# Side-chain replacements in an antibody Fv against a Lacticaseibacillus DUF2642 domain-containing protein

Target sequence: MLMAQRTTEIISILEDALLTKRPVQIHTIDKRKLHGVIDAITPGQVKPYADRSTVTITTAKGETRVQEYAIAKIAWA

Starting Fv, with VH and VL each numbered sequentially: VH: DVQLQQSGAELVRPGASVKLSCKASGYSLTKIALHWVKQTPVHGLEWIGAIVPLIDFDAYSQKFKGKATKTADKSSSTAYMELRSLTSEDSAVYYCTINSLGSEDSDYWGQGTLVTVSS VL: DIVMTQSPKSMSMSVGERVTLSCKASENVGDDLSWYQQKPEQSPKLLIYGASTRYTGVPDRFTGSGSATDFTLTLSSVQAEDLADYYCGQDYDDPWTFGAGTKLELK

The predicted pose of the binder on its target:
Amino acid sequence: MLMAQRTTEIISILEDALLTKRPVQIHTIDKRKLHGVIDAITPGQVKPYADRSTVTITTAKGETRVQEYAIAKIAWA
Amino acid sequence: DVQLQQSGAELVRPGASVKLSCKASGYSLTKIALHWVKQTPVHGLEWIGAIVPLIDFDAYSQKFKGKATKTADKSSSTAYMELRSLTSEDSAVYYCTINSLGSEDSDYWGQGTLVTVSS
Amino acid sequence: DIVMTQSPKSMSMSVGERVTLSCKASENVGDDLSWYQQKPEQSPKLLIYGASTRYTGVPDRFTGSGSATDFTLTLSSVQAEDLADYYCGQDYDDPWTFGAGTKLELK
């Protein structure tokens, strides 16, 4: 719990990372580790997922997508 | 057909620098990552890092930060790696590769460049 | 760094025998595990990615299995052209790391 990151901080870093293109390190709730540059944050378009954002990130493995809600931690790399 | 052509063997003195090249033919170094891998008999295969030229992103194994610098020239589809402050520990075969741990039909390796550091 | 441990270090086989090679990760790498073949004087070639998916053109006698920490490469019937070094590598976390390899020799 002490290492838990607040949702508002995660969103703030995501937005800054998208704007600045600074690399980030992301840990997901299913234990994925992603290191790369955020290309896009895309809101959900259909119910019930209209309030879910998809984060597109380019890593050394290529482009991948992760749901914003699945991000447990984000930090500047 | 995609080919990765690496520069020729290097015989260099300790303390010098060397710049290795990897030219991709039949393929553009735009949205994909190019990786560098070191191979020695003692340590086997070691990942040095990757570069994604389109977005100016690179990643390095911590071991090679400060030792290796990766760059790319998108117009010539050529990737470069400079090794500085060479020691005998840098003697190895160096490979460039595209998606070497990949998920698609994109397993391309250069032929390797032998670097020998001798006093 | 995630340590990849391969066993055996080497083995001698006759043509037609079944071979099982082991690769163990020091941490859970999910399915982010690849197998490579390297013949003398050549660069590595991808055999298996995603733990179990055969790369294009790889004969079906090569089978990858396992997940998380324990992975296996099986050759159902070894051929003379399979003489090579075999490496596993993970791309789950930086730095990407490889096992020390298994040398496959003919008797």

All structures and binding effects described here were predicted by computation, not measured in a laboratory.

## Round 1: VL D91W and Y92E

Both replacements fell in CDR-L3. VL D91 had held target K61 through packing, a salt bridge and a backbone hydrogen bond. VL Y92 had packed against target K33 and hydrogen-bonded to the backbone of target K31.

Predicted binding was reduced, and the starting Fv remained the parent. No reliable binding arrangement emerged. Tryptophan cannot pair with a lysine's charge, and glutamate lacks tyrosine's broad ring, so either loss could have mattered.

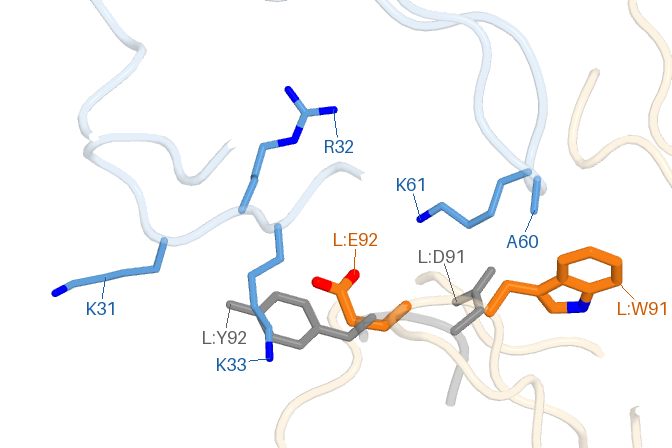
VL D91W and Y92E near target K31, R32, K33, A60 and K61, with old side chains gray, new ones orange and target residues blue. Throughout, dashed lines are the polar contacts of just the one model drawn; the text follows the consensus of the predictions, so the two can differ.

## Round 2: VL Y92G and P95E

This pair removed the VL Y92 ring from target K33 and replaced VL P95, which had no consistent target contact.

The result was reduced predicted binding, so neither was kept. The variant could not be placed with confidence. Glycine adds backbone freedom and proline restricts it, so both changes may have loosened CDR-L3.

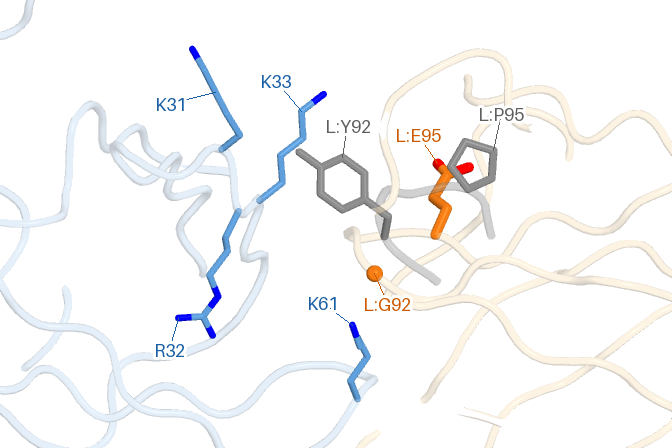
VL Y92G and P95E, overlaid on the parent's pose, with target K31, R32, K33 and K61.

## Round 3: VH A50G and VL D93Y

VH A50, in CDR-H2, had only grazed target A60. VL D93 had packed against target K33 and formed a salt bridge with it.

Predicted binding fell, and the parent stayed. The modelled pose was uncertain. Losing the charge partner of target K33 is a plausible cause, though the glycine may have contributed.

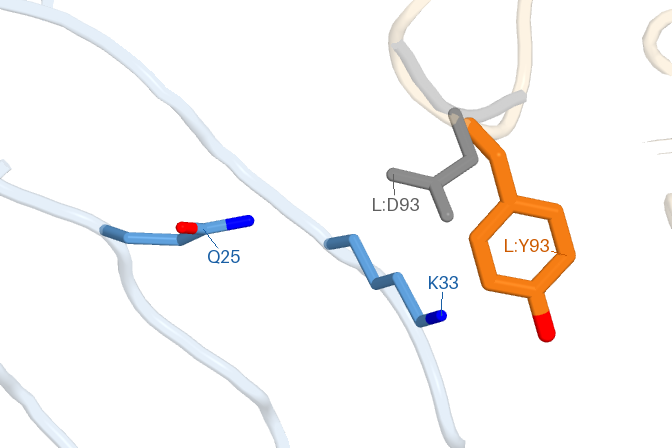
VL D93Y, superimposed on the parent's pose, with target Q25 and K33.

## Round 4: VH I55Q and VL W96D

VH I55, in CDR-H2, had rested on target V37 and T58, both in strands. VL W96, in CDR-L3, had covered target loop residues A60 and K61.

The pair reduced predicted binding and was dropped. No dependable pose was found. Both replacements put polar groups where nonpolar surface had packed, which probably cost more than an aspartate near a lysine could repay.

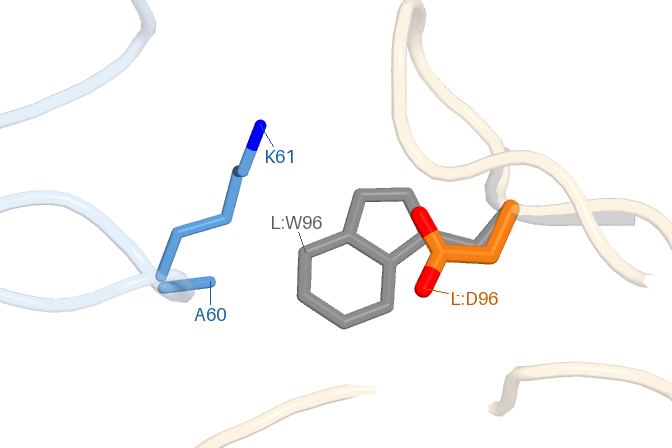
VL W96D, laid over the parent's pose, with target A60 and K61.

## Round 5: VH I55V and G102K

VH I55, lying against target V37 and T58, was shortened by one carbon. VH G102, in CDR-H3, had made no lasting target contact.

Predicted binding improved greatly, and this variant became the parent. VH V55 kept the same partners, while VH K102 made no steady contact at this stage. Its neighbour VH L101, however, now packed on target T58 and formed a backbone-to-backbone hydrogen bond with target E63. Replacing a flexible glycine may have settled CDR-H3 against the target, although the valine could share the credit.

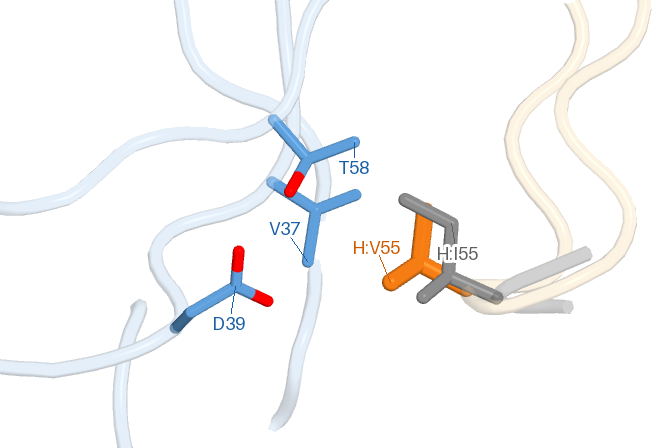
VH I55V beside target V37, D39 and T58.

## Round 6: VL W96A

This single replacement stripped away the VL W96 ring that had covered target A60 and K61.

Predicted binding dropped sharply, and the parent was retained. The model no longer gave a trustworthy pose. A methyl group probably left too little surface to support the target loop, consistent with the aspartate in round 4.

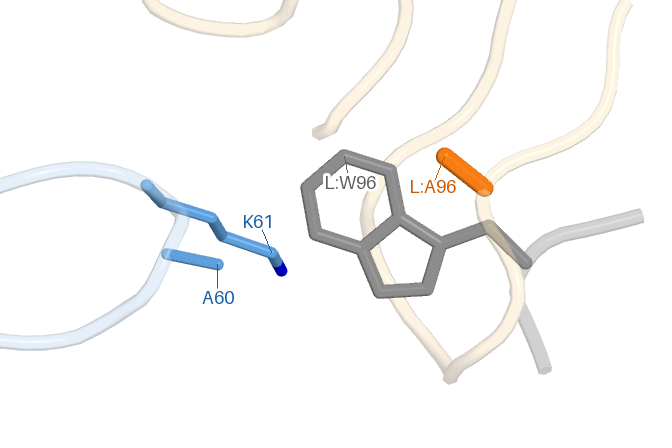
VL W96A with target A60 and K61.

## Round 7: VH V55I and A59S

VH V55, packed on target V37 and T58, reverted to isoleucine. VH A59, also in CDR-H2, had just brushed target H35.

With reduced predicted binding, the pair was set aside. Both positions kept their contacts, which therefore did not explain the decline. Valine may fit better at VH 55, but the accompanying serine left that unproven.

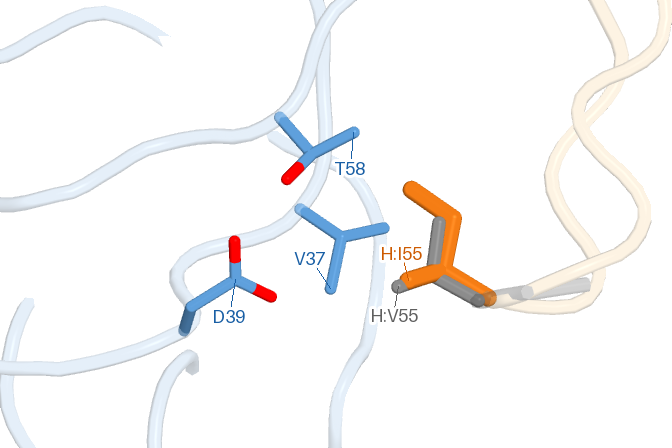
VH V55I beside target V37, D39 and T58.

## Round 8: VL G30L

VL G30, in CDR-L1, had no side chain and no regular contact with the target.

Leucine improved predicted binding and was carried forward. VL L30 packed against target R32. Arginine has a hydrocarbon stretch beneath its charged tip, and covering this probably extended the interface.

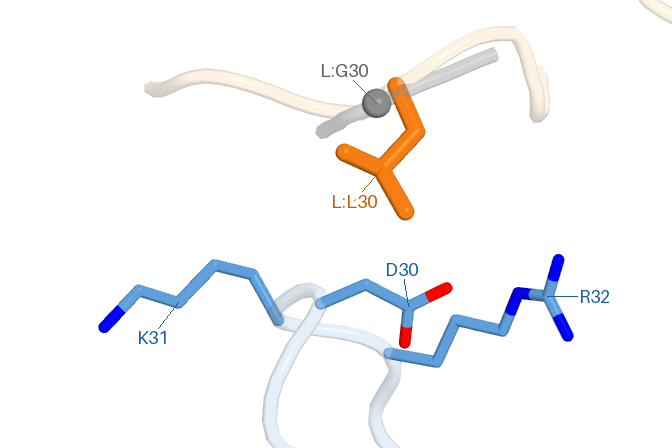
VL G30L near target D30, K31 and R32.

## Round 9: VH H35Y and VL Y92V

VH H35, in CDR-H1, had packed on target A60 and hydrogen-bonded to its backbone. VL Y92 had engaged target K31 and K33.

Predicted binding was greatly reduced, and both were discarded. The complex had no well-defined pose. The longer tyrosine may have crowded target A60, while valine may have been too short to reach target K33. Their effects could not be separated.

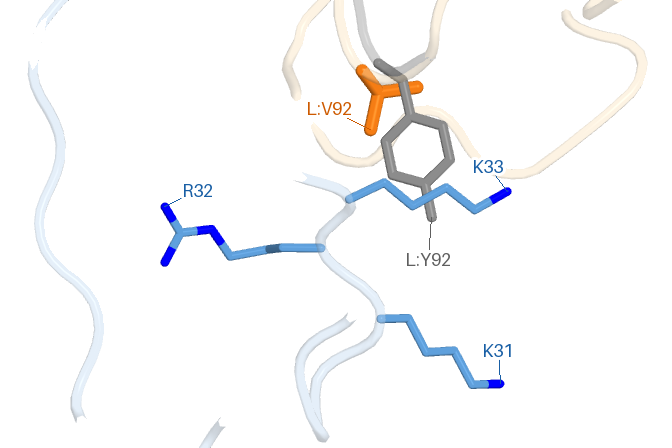
VL Y92V with target K31, R32 and K33.

## Round 10: VH V52S

VH V52, in CDR-H2, had lightly touched target T58, T59 and A60.

A large reduction in predicted binding followed, leaving the parent in place. VH S52 grazed only target T58, and VH F57 now packed on target A60. The valine probably filled space and braced its loop, showing how a residue with faint contacts can still matter.

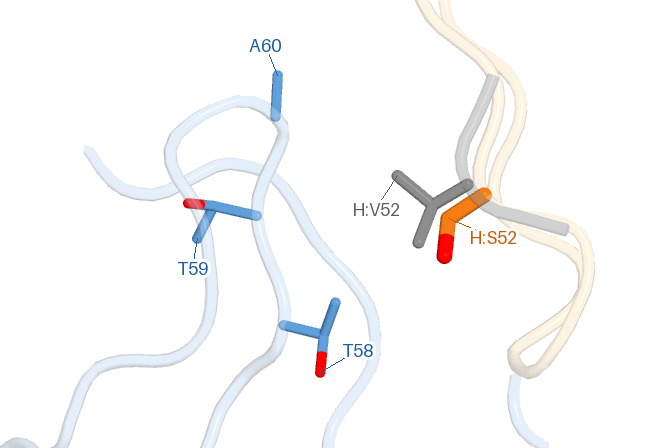
VH V52S with target T58, T59 and A60.

## Round 11: VH F57W

In the parent, VH F57 of CDR-H2 lay across target P23, H35, G36, V37 and T59.

The larger ring strongly reduced predicted binding and was not kept. VH W57 lost target P23 and reached target A60, while VH L101 gained packing on target K61. The extra bulk may have shifted a close fit, and the new contacts evidently did not compensate.

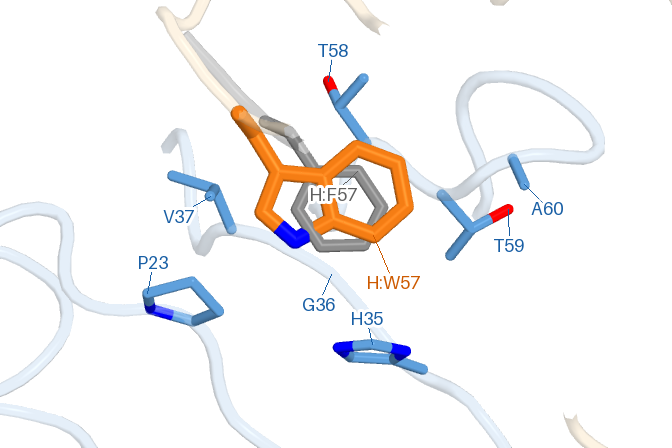
VH F57W with target P23, H35, G36, V37, T58, T59 and A60.

## Round 12: VH L54K and VL W96Y

VH L54, in CDR-H2, had lacked a stable target contact. VL W96 had packed on target A60 and K61.

Together they improved predicted binding, giving a new parent. VH K54 formed a salt bridge with target E63. VL Y96 gave up packing on target A60 but kept target K61, and VH N99 gained a hydrogen bond to the target A60 backbone. The charge pair plausibly helped, and tyrosine preserved a ring that alanine and aspartate had lacked. Neither replacement was tested alone.

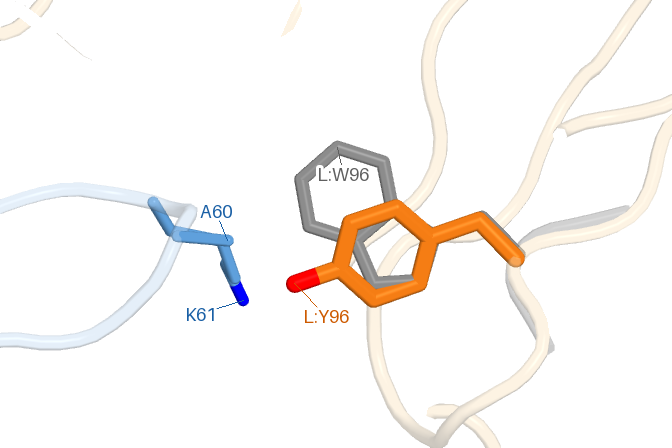
VL W96Y with target A60 and K61.

## Round 13: VH K31S and S103D

Neither VH K31 in CDR-H1 nor VH S103 in CDR-H3 had touched the target consistently.

Predicted binding was essentially unchanged, so the parent stood. The new residues also made no steady contacts, which probably explains why the shift in charge mattered little.

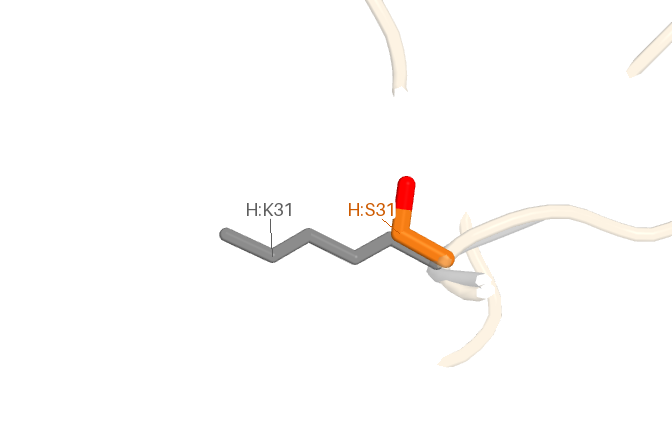
VH K31S, with no target residue close enough to draw.

## Round 14: VH D58N and S103D

VH S103D was now paired with a replacement at VH D58, a CDR-H2 residue that also had no persistent target contact.

There was no appreciable change in predicted binding, and the parent was kept. Neither new side chain engaged the target. VL Y96 gained packing on target A60 while VH F57 lost target T59, small adjustments that may have offset each other.

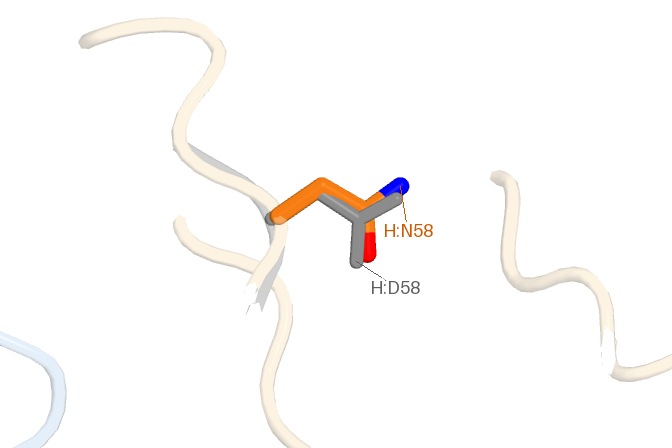
VH D58N, with no target residue near enough to show.

## Round 15: VH E104K and VL V29I

VH E104 in CDR-H3 and VL V29 in CDR-L1 had both been without steady target contacts.

Predicted binding stayed about the same, and neither was adopted. The replacements found no partners either, suggesting that even a charge reversal does little away from the contact surface.

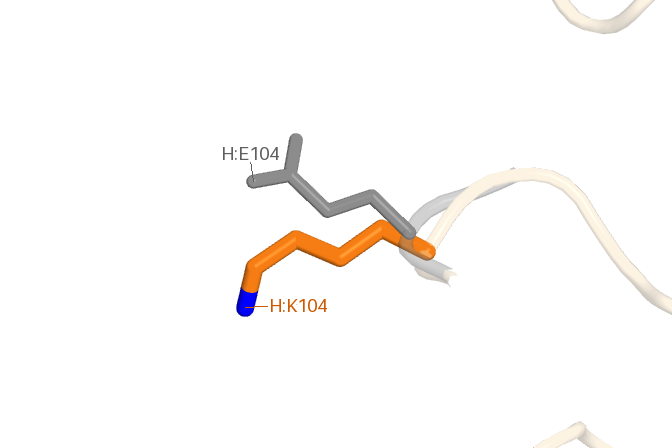
VH E104K, with no target residue within drawing range.

## Round 16: VH V55A and VL Y92K

VH V55 had packed on target V37 and T58. VL Y92 had packed on target K33 and hydrogen-bonded to the target K31 backbone.

This pair reduced predicted binding substantially and was rejected. VH A55 lost target T58, and VL K92 kept the hydrogen bond but lost target K33. Packing also disappeared between VH L101 and target G62, and between VL L30 and target K31. Alanine was probably too small, and lysine may have been repelled by the target's basic stretch.

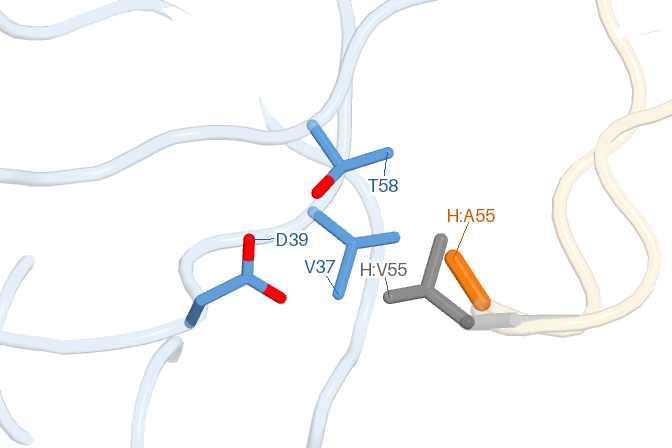
VH V55A beside target V37, D39 and T58.

## The resulting design

The best design came from round 12 and carried VH L54K, I55V and G102K with VL G30L and W96Y. Its predicted binding was greatly improved over the start, and its interface was modelled with confidence. In this complex, VH K102 also formed a salt bridge with target E63.

Final sequence: VH: DVQLQQSGAELVRPGASVKLSCKASGYSLTKIALHWVKQTPVHGLEWIGAIVPKVDFDAYSQKFKGKATKTADKSSSTAYMELRSLTSEDSAVYYCTINSLKSEDSDYWGQGTLVTVSS VL: DIVMTQSPKSMSMSVGERVTLSCKASENVLDDLSWYQQKPEQSPKLLIYGASTRYTGVPDRFTGSGSATDFTLTLSSVQAEDLADYYCGQDYDDPYTFGAGTKLELK

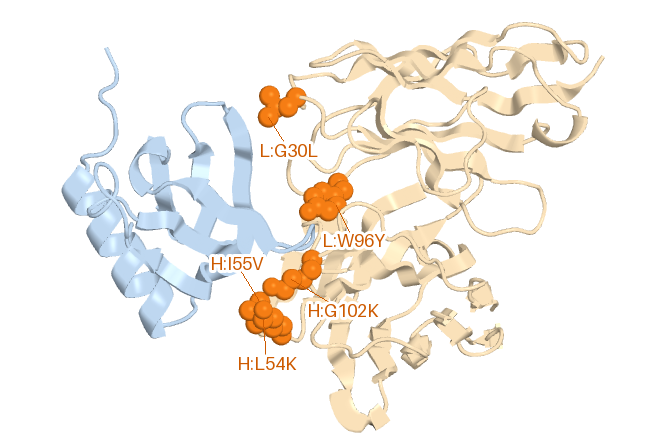
The whole final complex, with the target pale blue, the binder pale orange and side chains that differ from the start as orange spheres.

## What this target wants from a binder

The predictions favored enclosing the target's A60–K61 loop. VH A33 and H35 packed on A60, VH H35 and N99 hydrogen-bonded to the loop's backbone, and VL D32 and D91 paired with K61. An aromatic ring at VL 96 suited this site.

On the neighbouring strands, the models preferred closely sized nonpolar residues: phenylalanine at VH 57, valine at VH 52 and 55, and VH L101 against target T58. Lysines at VH 54 and 102 complemented target E63, though each arrived with another replacement. The target's basic K31–K33 stretch was best served by VL L30, Y92 and D93, which combined packing with charge pairing.

The clearest things to avoid, by these predictions, were serine at VH 52, tryptophan at VH 57 and alanine at VL 96. Every pair that replaced VH H35 or VL D91, Y92 or D93 also reduced predicted binding, although individual blame remained uncertain. Changing charges without providing a target partner brought no predicted benefit in the rounds where contacts otherwise stayed much the same.